# Mutating a helical minibinder against a hydrogenase maturation protease

The target was a hydrogenase maturation protease from Desulfovibrionales: MDWSKMFNSRVVVFGCGNVLYADDGIGPALIAALEKDPDVPDDVALLDVGTSIRGLLFDMVLSDKLPERVVVVDAVTQSDREPGEIFEIDVDQMDPKKISDFTLHQFPTTNLLKELRDSTGIDLKILVVQSAYIPEAMEEGLSPTLQAKLPELMAKVKTYF

The starting binder had 63 residues: SEEERREMRQVLRQALMMVMERASSPELASELFREVYRLNLYYKKHGDSEEVRRRLERILRRL

Modelled complex:
């Protein structure tokens, strides 16, 4: 992972999640696909952060150089969404109690993303995909549903460049 | 020195973590987070570790 790009790029894309648990790997899968895409500008950083984004956000807040935009991509499981549905999370519209229950991989990272935006002025985009399948045991590979949505997810992320 | 700057970065990083973990309300967390961030900017401009530590202590007492 090239940390120097995080501090020297105009746009930073964080792909979150665990590739060992099916659709929880959508963020890393997106990063891998975008890394092969020749249309991604040189000033866009693509970072597969797994489940470890929180520490990077604290480092970013304290950094000498900040990106203009941070894009966070992750899987979610919400009862009112169809599997494969792609949507944005607006941290200003969320109930603070519900935000603490909304887990971006084990920690209430959404509150930290809000503070990053509010303190630094970085433009924040949180783009999520409704999972179809996240097993309890290790199982690599996206569900057919999320695999089929990957091109649409790539296209959406590129609109943030 | 570079070592002193690294230590200060770690101190400020830990302070941000404590604010997010321990503030009694979202409003207090937001206020103190912003104050620590501004203190980091002060440190980058002035390099005054002693003043930064004094101000940080006052910020953290509000947790």
């Amino acid at each position: 992972m090239d940390w120097s790009k995080m501090f020297n790029s105009r746009v930073v894309v964080f792909g979150c999640g665990n590739v060992l648990y099916a659709d929880d790997g959508i963020g890393p899968a997106l990063i891998a696909a975008l890394e092969k895409d020749p249309d991604v500008p040189d000033d866009v950083a693509l970072l597969d952060v797994g489940t470890s984004i929180r520490g990077l956000l604290f480092d970013m807040v304290l950094s000498d150089k900040l990106p203009e935009r941070v894009v966070v991509v992750d899987a979610v499981t919400q009862s009112d969404r169809e599997p494969g549905e792609i949507f944005e999370i607006d941290v200003d519209q969320m109930d603070p109690k519900k935000i603490s229950d909304f887990t971006l991989h084990q920690f209430p990272t959404t509150n930290l993303l809000k503070e990053l935006r509010d303190s630094t002025g970085i433009d924040l985009k949180i783009l999520v995909v409704q999972s179809a399948y996240i097993p309890e045991a290790m199982e690599e590979g996206l569900s057919p549903t999320l695999q089929a949505k990957l091109p649409e997810l790539m296209a959406k992320v590129k609109t943030y460049f | 020195s570079e070592e002193e700057r690294r230590e200060m970065r770690q101190v400020l990083r830990q302070a941000l973590m404590m604010v997010m973990e321990r503030a009694s309300s979202p409003e207090l967390a937001s206020e103190l987070f912003r104050e620590v961030y501004r203190l980091n900017l002060y440190y980058k401009k002035h390099g005054d570790s002693e003043e930064v530590r004094r101000r940080l202590e006052r910020i953290l007492r509000r947790l």

Nothing here was measured; every structure and outcome was computed.

The site lay mainly on two helical stretches of the target. One presented hydrophobic F58, V61 and L62, with basic R54 and acidic D59 nearby and D64 in the adjoining loop. The other contributed N111, L112, E115, S119 and T120.

From the binder's first helix, L12, L16, M17 and M20 covered the hydrophobic patch, while R13 formed a salt bridge with target D59. From its second helix, F33 and Y37 spanned target V61 and S119, and N40 and K44 reached the target backbone around L62. This design served as the first running best.

## L16Y+M20Q+P26W

With L16Y+M20Q+P26W, the binder ended up with far worse predicted binding. Binder Y16 kept leucine's partners, target F58, V61 and L62, and W26 settled against target P96 and N111. Position 20 changed more: methionine had touched target F58, N111, L112 and E115, whereas glutamine lay against R54 and P108. Uncovering hydrophobic surface plausibly hurt, although the three mutations were not separated.

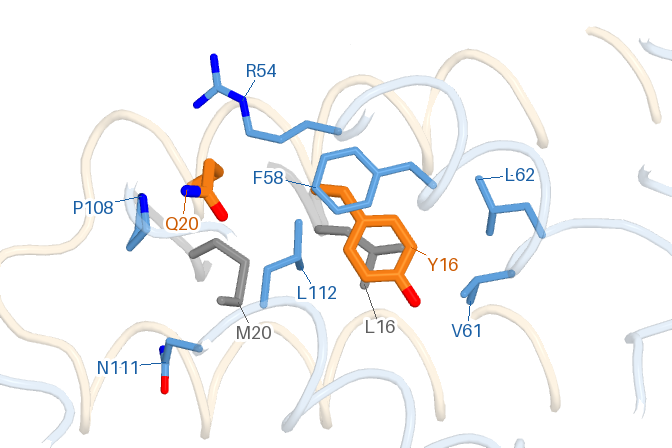
Binder M20Q and L16Y near target R54, F58, V61, L62 and L112, with old side chains gray, new ones orange and target residues blue. Here and below, any dashes link polar atoms that lie close in one sampled model; only those that persist from model to model count as bonds in the text.

## N40H

What N40H did to predicted binding was strengthen it. In the second helix, asparagine had leaned on target L62 and hydrogen-bonded to its backbone. Histidine kept the packing without the bond, and binder K44 also lost its hydrogen bonds to the target backbone. A flat ring may suit the leucine surface, but these contacts do not explain the gain. H40 was carried forward.

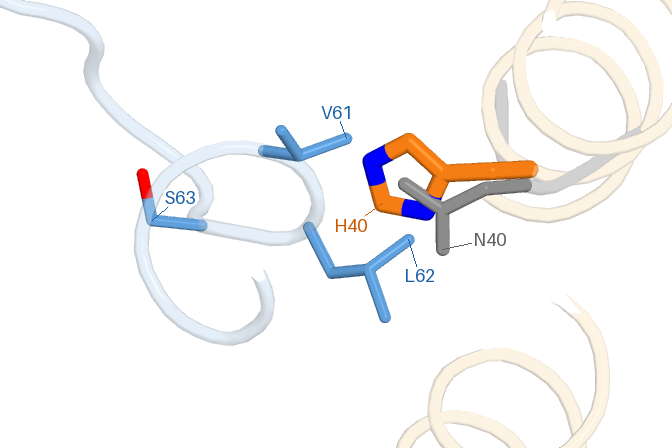
Binder N40H beside target V61, L62 and S63.

## M17E+M20Y+S30G

Under M17E+M20Y+S30G, the modelled interface became stronger. Binder E17 still lay against target F58, as methionine had. Y20 retained target F58 and L112 and traded N111 and E115 for R54; an aromatic ring can both cover hydrophobic surface and stack with arginine, which may have helped. G30 gave up serine's hydrogen bond to target E115, but binder R34 formed a salt bridge with that glutamate. All three mutations entered the running best and shared the credit.

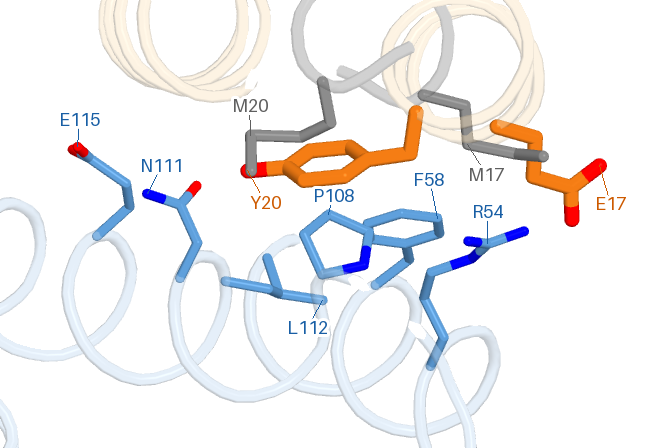
Binder M20Y and M17E with target R54, F58, L112 and E115.

## L12V+Y20R+P26I

With L12V+Y20R+P26I, the binder was predicted to hold the target far less tightly. Binder V12 still reached target L62, while I26 exchanged proline's contact with target F107 for a glancing one with N111. R20 left target F58 and L112 and brought its positive charge close to R54. Repulsion and lost hydrophobic cover are reasonable suspects, though Y20R was not tested alone.

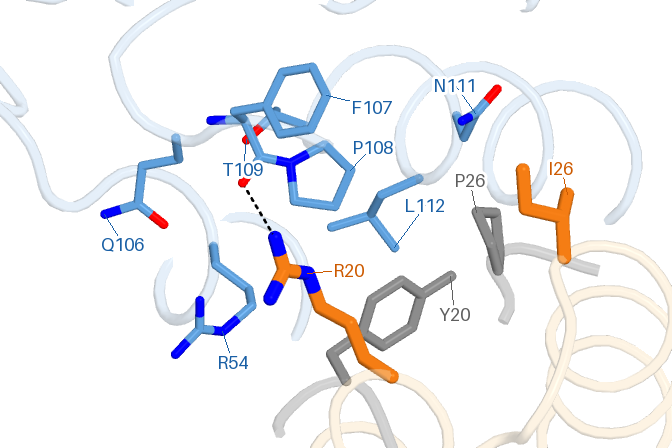
Binder Y20R and P26I near target R54, F107, P108, N111 and L112.

## L12T+L16N+P26T+R34N

The prediction placed L12T+L16N+P26T+R34N far below the running best. No reliable bound arrangement emerged, so only the old contacts can be interpreted. Both binder leucines had covered target L62, with L16 also meeting F58. Binder P26 had touched target F107, and R34 had paired with target E115. Small polar replacements probably removed both hydrophobic packing and a favorable charge pair.

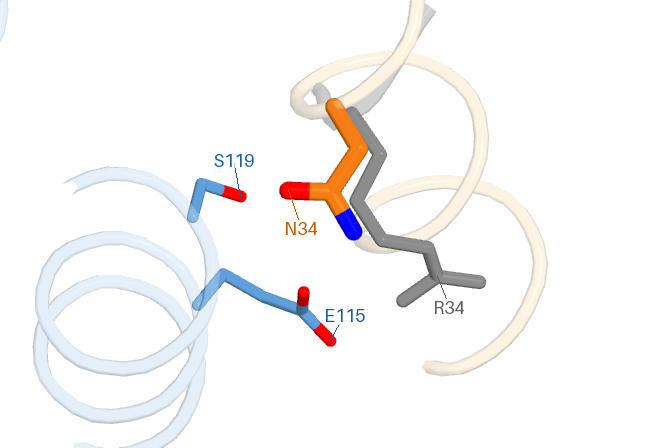
Binder R34N near target E115 and S119, with the mutant laid onto the earlier design's pose.

## E17N+E21P+K44Y

The expected effect of E17N+E21P+K44Y was much weaker binding, and the mutant could not be placed on the target with confidence. Binder E17 had rested against target F58, whereas E21 only grazed target R54, and K44 target S63 and D64. Those modest contacts hardly account for the loss. Proline lacks the backbone hydrogen needed for helical bonding, so P21 may have disturbed the first helix.

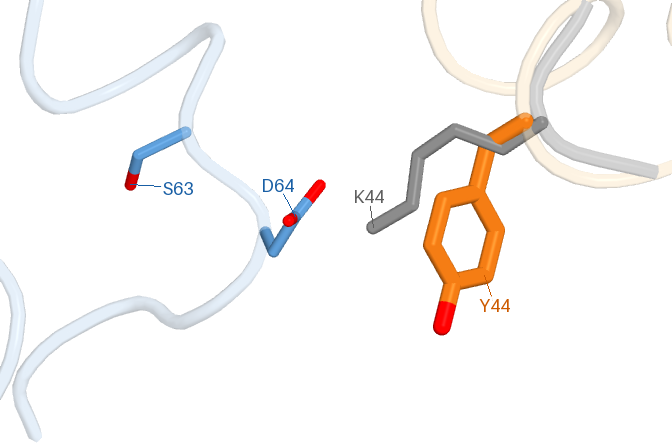
Binder K44Y near target S63 and D64, with the mutant superimposed on the earlier design's pose.

## R13Y+F33E+K44R

As for R13Y+F33E+K44R, computed binding ended up far worse, with no trustworthy placement. Binder R13 had paired with target D59 and hydrogen-bonded to the G55 backbone. Binder F33 had nestled among target V61, L112, E115 and L116. Tyrosine cannot supply that salt bridge, and glutamate at 33 would put a charge among hydrophobic groups and beside another acid. Either seems more costly than the conservative K44R at the edge of the site.

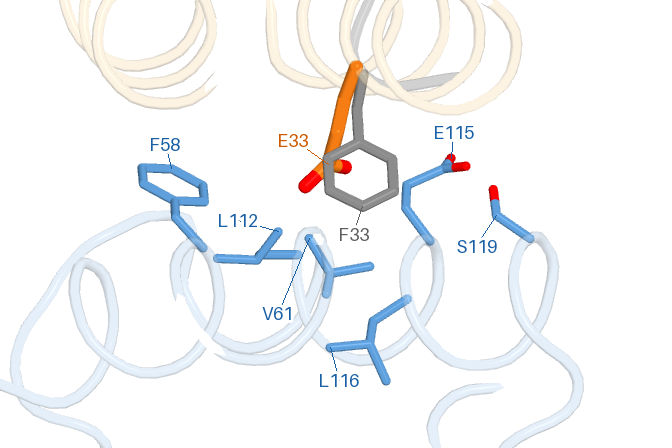
Binder F33E among target V61, L112, E115 and L116, with the mutant laid onto the earlier design's pose.

## R9M+L16A+P26D

R9M+L16A+P26D greatly weakened predicted binding and left the binder's position uncertain. In the first helix, R9 had bonded to the backbone of target L62 and formed a salt bridge with D64, which methionine could not reproduce. Alanine at binder position 16 was probably too short to cover target F58 and L62, and aspartate at 26 would be a poor partner for target F107.

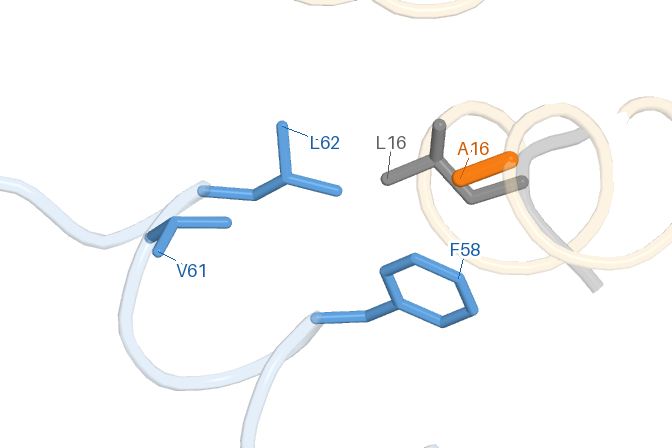
Binder L16A facing target F58, V61 and L62.

## R13M+L16A+E17R+F33I

Under R13M+L16A+E17R+F33I, the modelled interface became far weaker, and no dependable complex formed. R13M removed the charge that had paired with target D59, while E17R reversed a charge next to target F58. L16A and F33I shrank a hydrophobic contact on each binder helix. Losing packing and charge complementarity together could explain the result, but their shares are unknown.

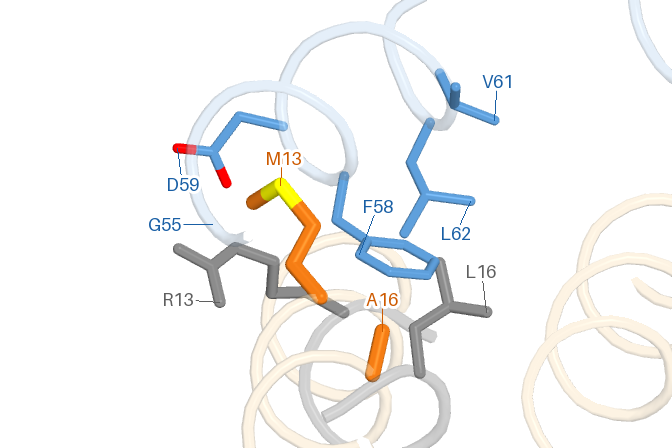
Binder R13M and L16A with target G55, F58, D59, V61 and L62.

## Q14A

With Q14A, the binder appeared in the prediction to bind less tightly. Neither glutamine nor alanine at this first-helix position made a lasting contact with the target. Binder R9 lost its hydrogen bond to the backbone of target L62, which suggests an indirect effect, but the contacts offer no clear mechanism. Q14 stayed.

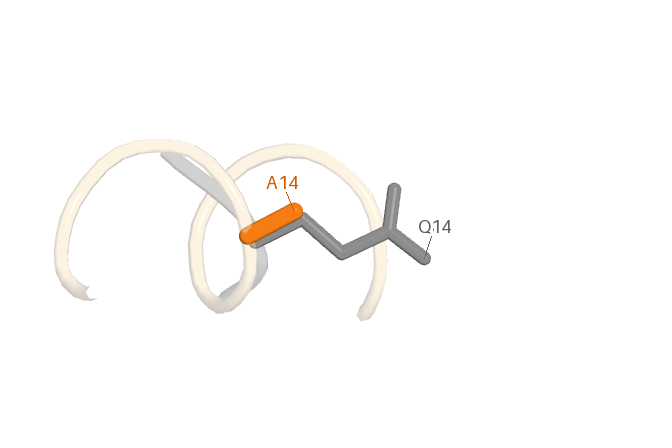
Binder Q14A, with no target residue close enough to be drawn.

## L12M+R13K+E21D+A29Q

The calculation placed L12M+R13K+E21D+A29Q above the running best. Binder M12 kept leucine's contact with target L62. K13 preserved the salt bridge to target D59 and gained contact with F58, though it lost the hydrogen bond to G55. D21 formed a salt bridge with target R54, which the longer glutamate had only brushed, and Q29 just reached target N111.

The new charge pair and packing may have outweighed the loss of binder R9's bonds to target L62 and D64. No mutation was isolated, and all four were carried forward.

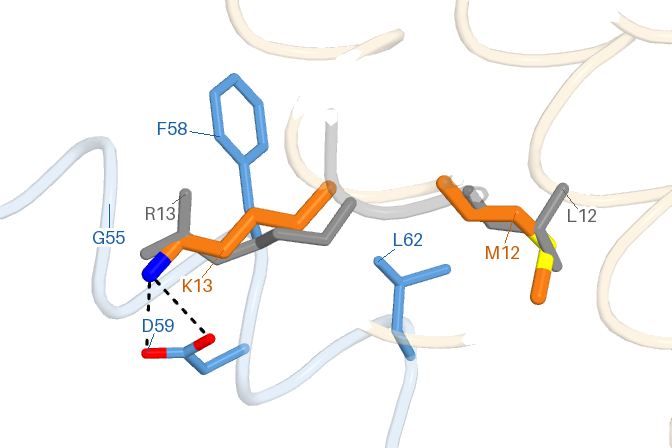
Binder R13K and L12M beside target G55, F58, D59 and L62.

## F33Y

The expected effect of F33Y was that binding stayed about the same. The added hydroxyl allowed a hydrogen bond to target S119, and the ring kept target L112 and E115 but lost V61 and L116. Binder H40 also gained a bond to the backbone of target V61. Polar gains seem to have roughly balanced hydrophobic losses, and the running best kept F33.

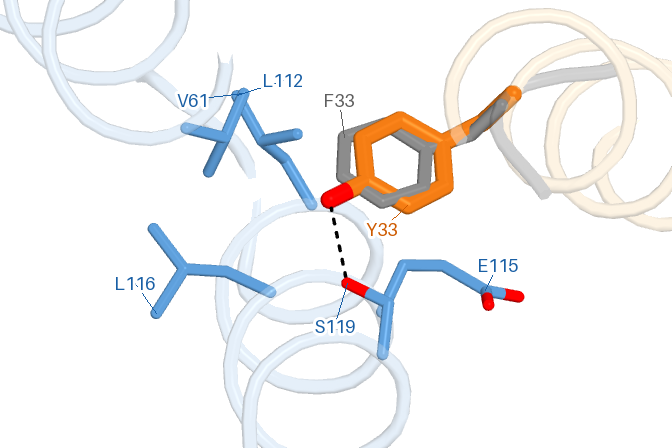
Binder F33Y among target V61, L112, E115, L116 and S119.

## L16F

As for L16F, the binder was predicted to bind about as well as before. Phenylalanine retained leucine's contacts with target F58 and L62 and added V61. The patch apparently had room for a larger hydrophobic side chain without rewarding the extra bulk. L16 was retained.

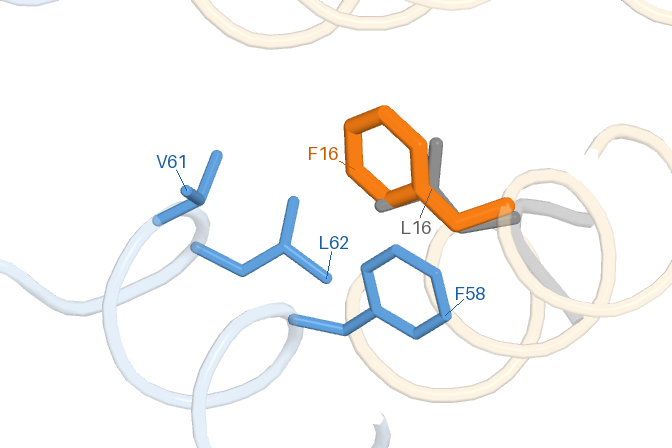
Binder L16F against target F58, V61 and L62.

## M12R+L16V+D21I

What M12R+L16V+D21I did to computed binding was weaken it sharply, leaving no credible docking. R12 introduced a charge where methionine had covered target L62, and I21 could not replace aspartate's salt bridge with target R54. Valine is shorter than leucine and less suited to helices, so binder V16 may also have covered target F58 and L62 poorly.

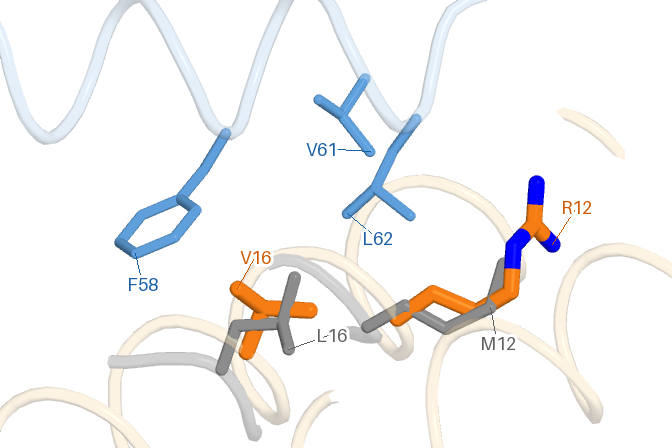
Binder L16V and M12R near target F58, V61 and L62.

## L16F+Y20G+F33I+Y37V

Under L16F+Y20G+F33I+Y37V, the predicted interface became much weaker and its geometry unreliable. L16F had been tolerated alone, so suspicion falls on the three lost aromatic rings. Binder Y20 had covered target R54, F58 and L112; F33 had sat among target V61, L112, E115 and L116; and Y37 had met target V61, S119 and T120. Smaller residues probably left much of this surface bare.

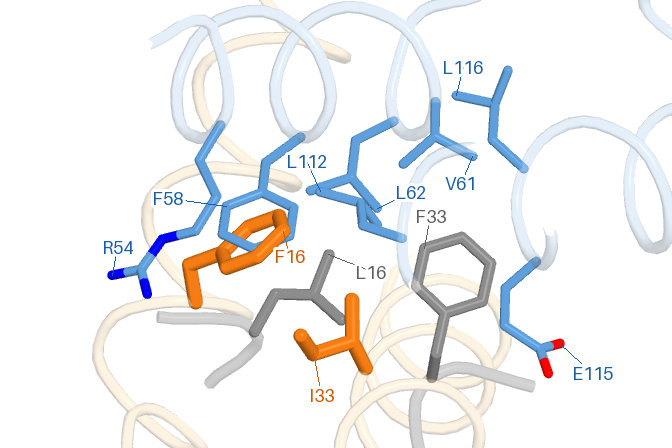
Binder L16F and F33I near target F58, V61, L62, L112 and L116, with the mutant overlaid on the earlier design's pose.

## R9M+L16V+E17R+G30N

With R9M+L16V+E17R+G30N, the binder was expected to bind far less tightly, and its placement was unresolved. Binder R9 and G30 had made only faint contacts in the running best. E17, however, by then had a salt bridge with target R54, so arginine would turn attraction into repulsion. That reversal and the shorter side chain at binder position 16 are the likelier causes.

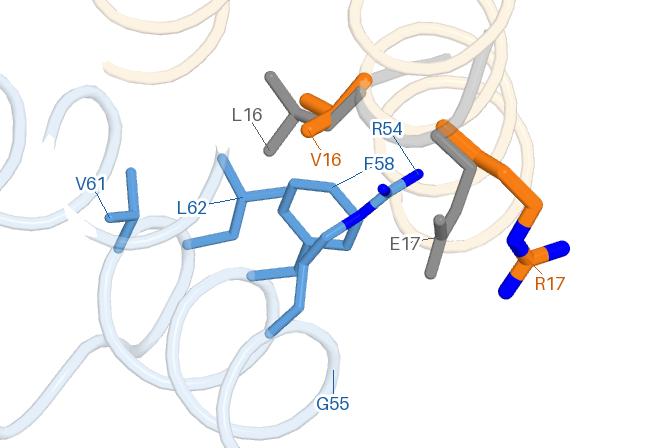
Binder L16V and E17R with target R54, F58, V61 and L62.

## The resulting design

The best design overall was: SEEERREMRQVMKQALEMVYDRASSPELQGELFREVYRLHLYYKKHGDSEEVRRRLERILRRL

It carried L12M+R13K+M17E+M20Y+E21D+A29Q+S30G+N40H. Its predicted binding was far better than that of the starting design, and its interface was modelled with confidence.

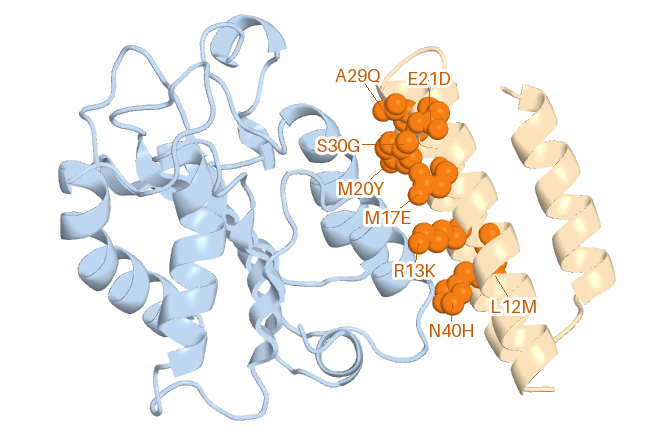
The whole final complex, with the target pale blue, the binder pale orange and the side chains that differ from the start as orange spheres.

## What the predictions favored

The predictions favored hydrophobic cover for target F58, V61, L62 and L112. On the binder's first helix, this came from leucine or methionine at 12, leucine or phenylalanine at 16, and tyrosine at 20. On the second, it came from phenylalanine or tyrosine at 33, together with Y37 and H40. Of the retained mutations, only N40H was shown to improve the prediction by itself.

Around that core, the favored charges complemented the target's: acidic binder residues at 17 and 21 for target R54, lysine or arginine at 13 for target D59, and arginine at 34 for target E115.

The predictions disfavored mutants that made binder position 16 small or polar, stripped the rings from 20, 33 and 37, placed arginine near target R54 or an acid at 33, or put proline in the first helix. Each of these warnings rests on combined mutations, so each is an inference. The pattern best supported was intact helices carrying bulky hydrophobic side chains at the center and complementary charges at the rim.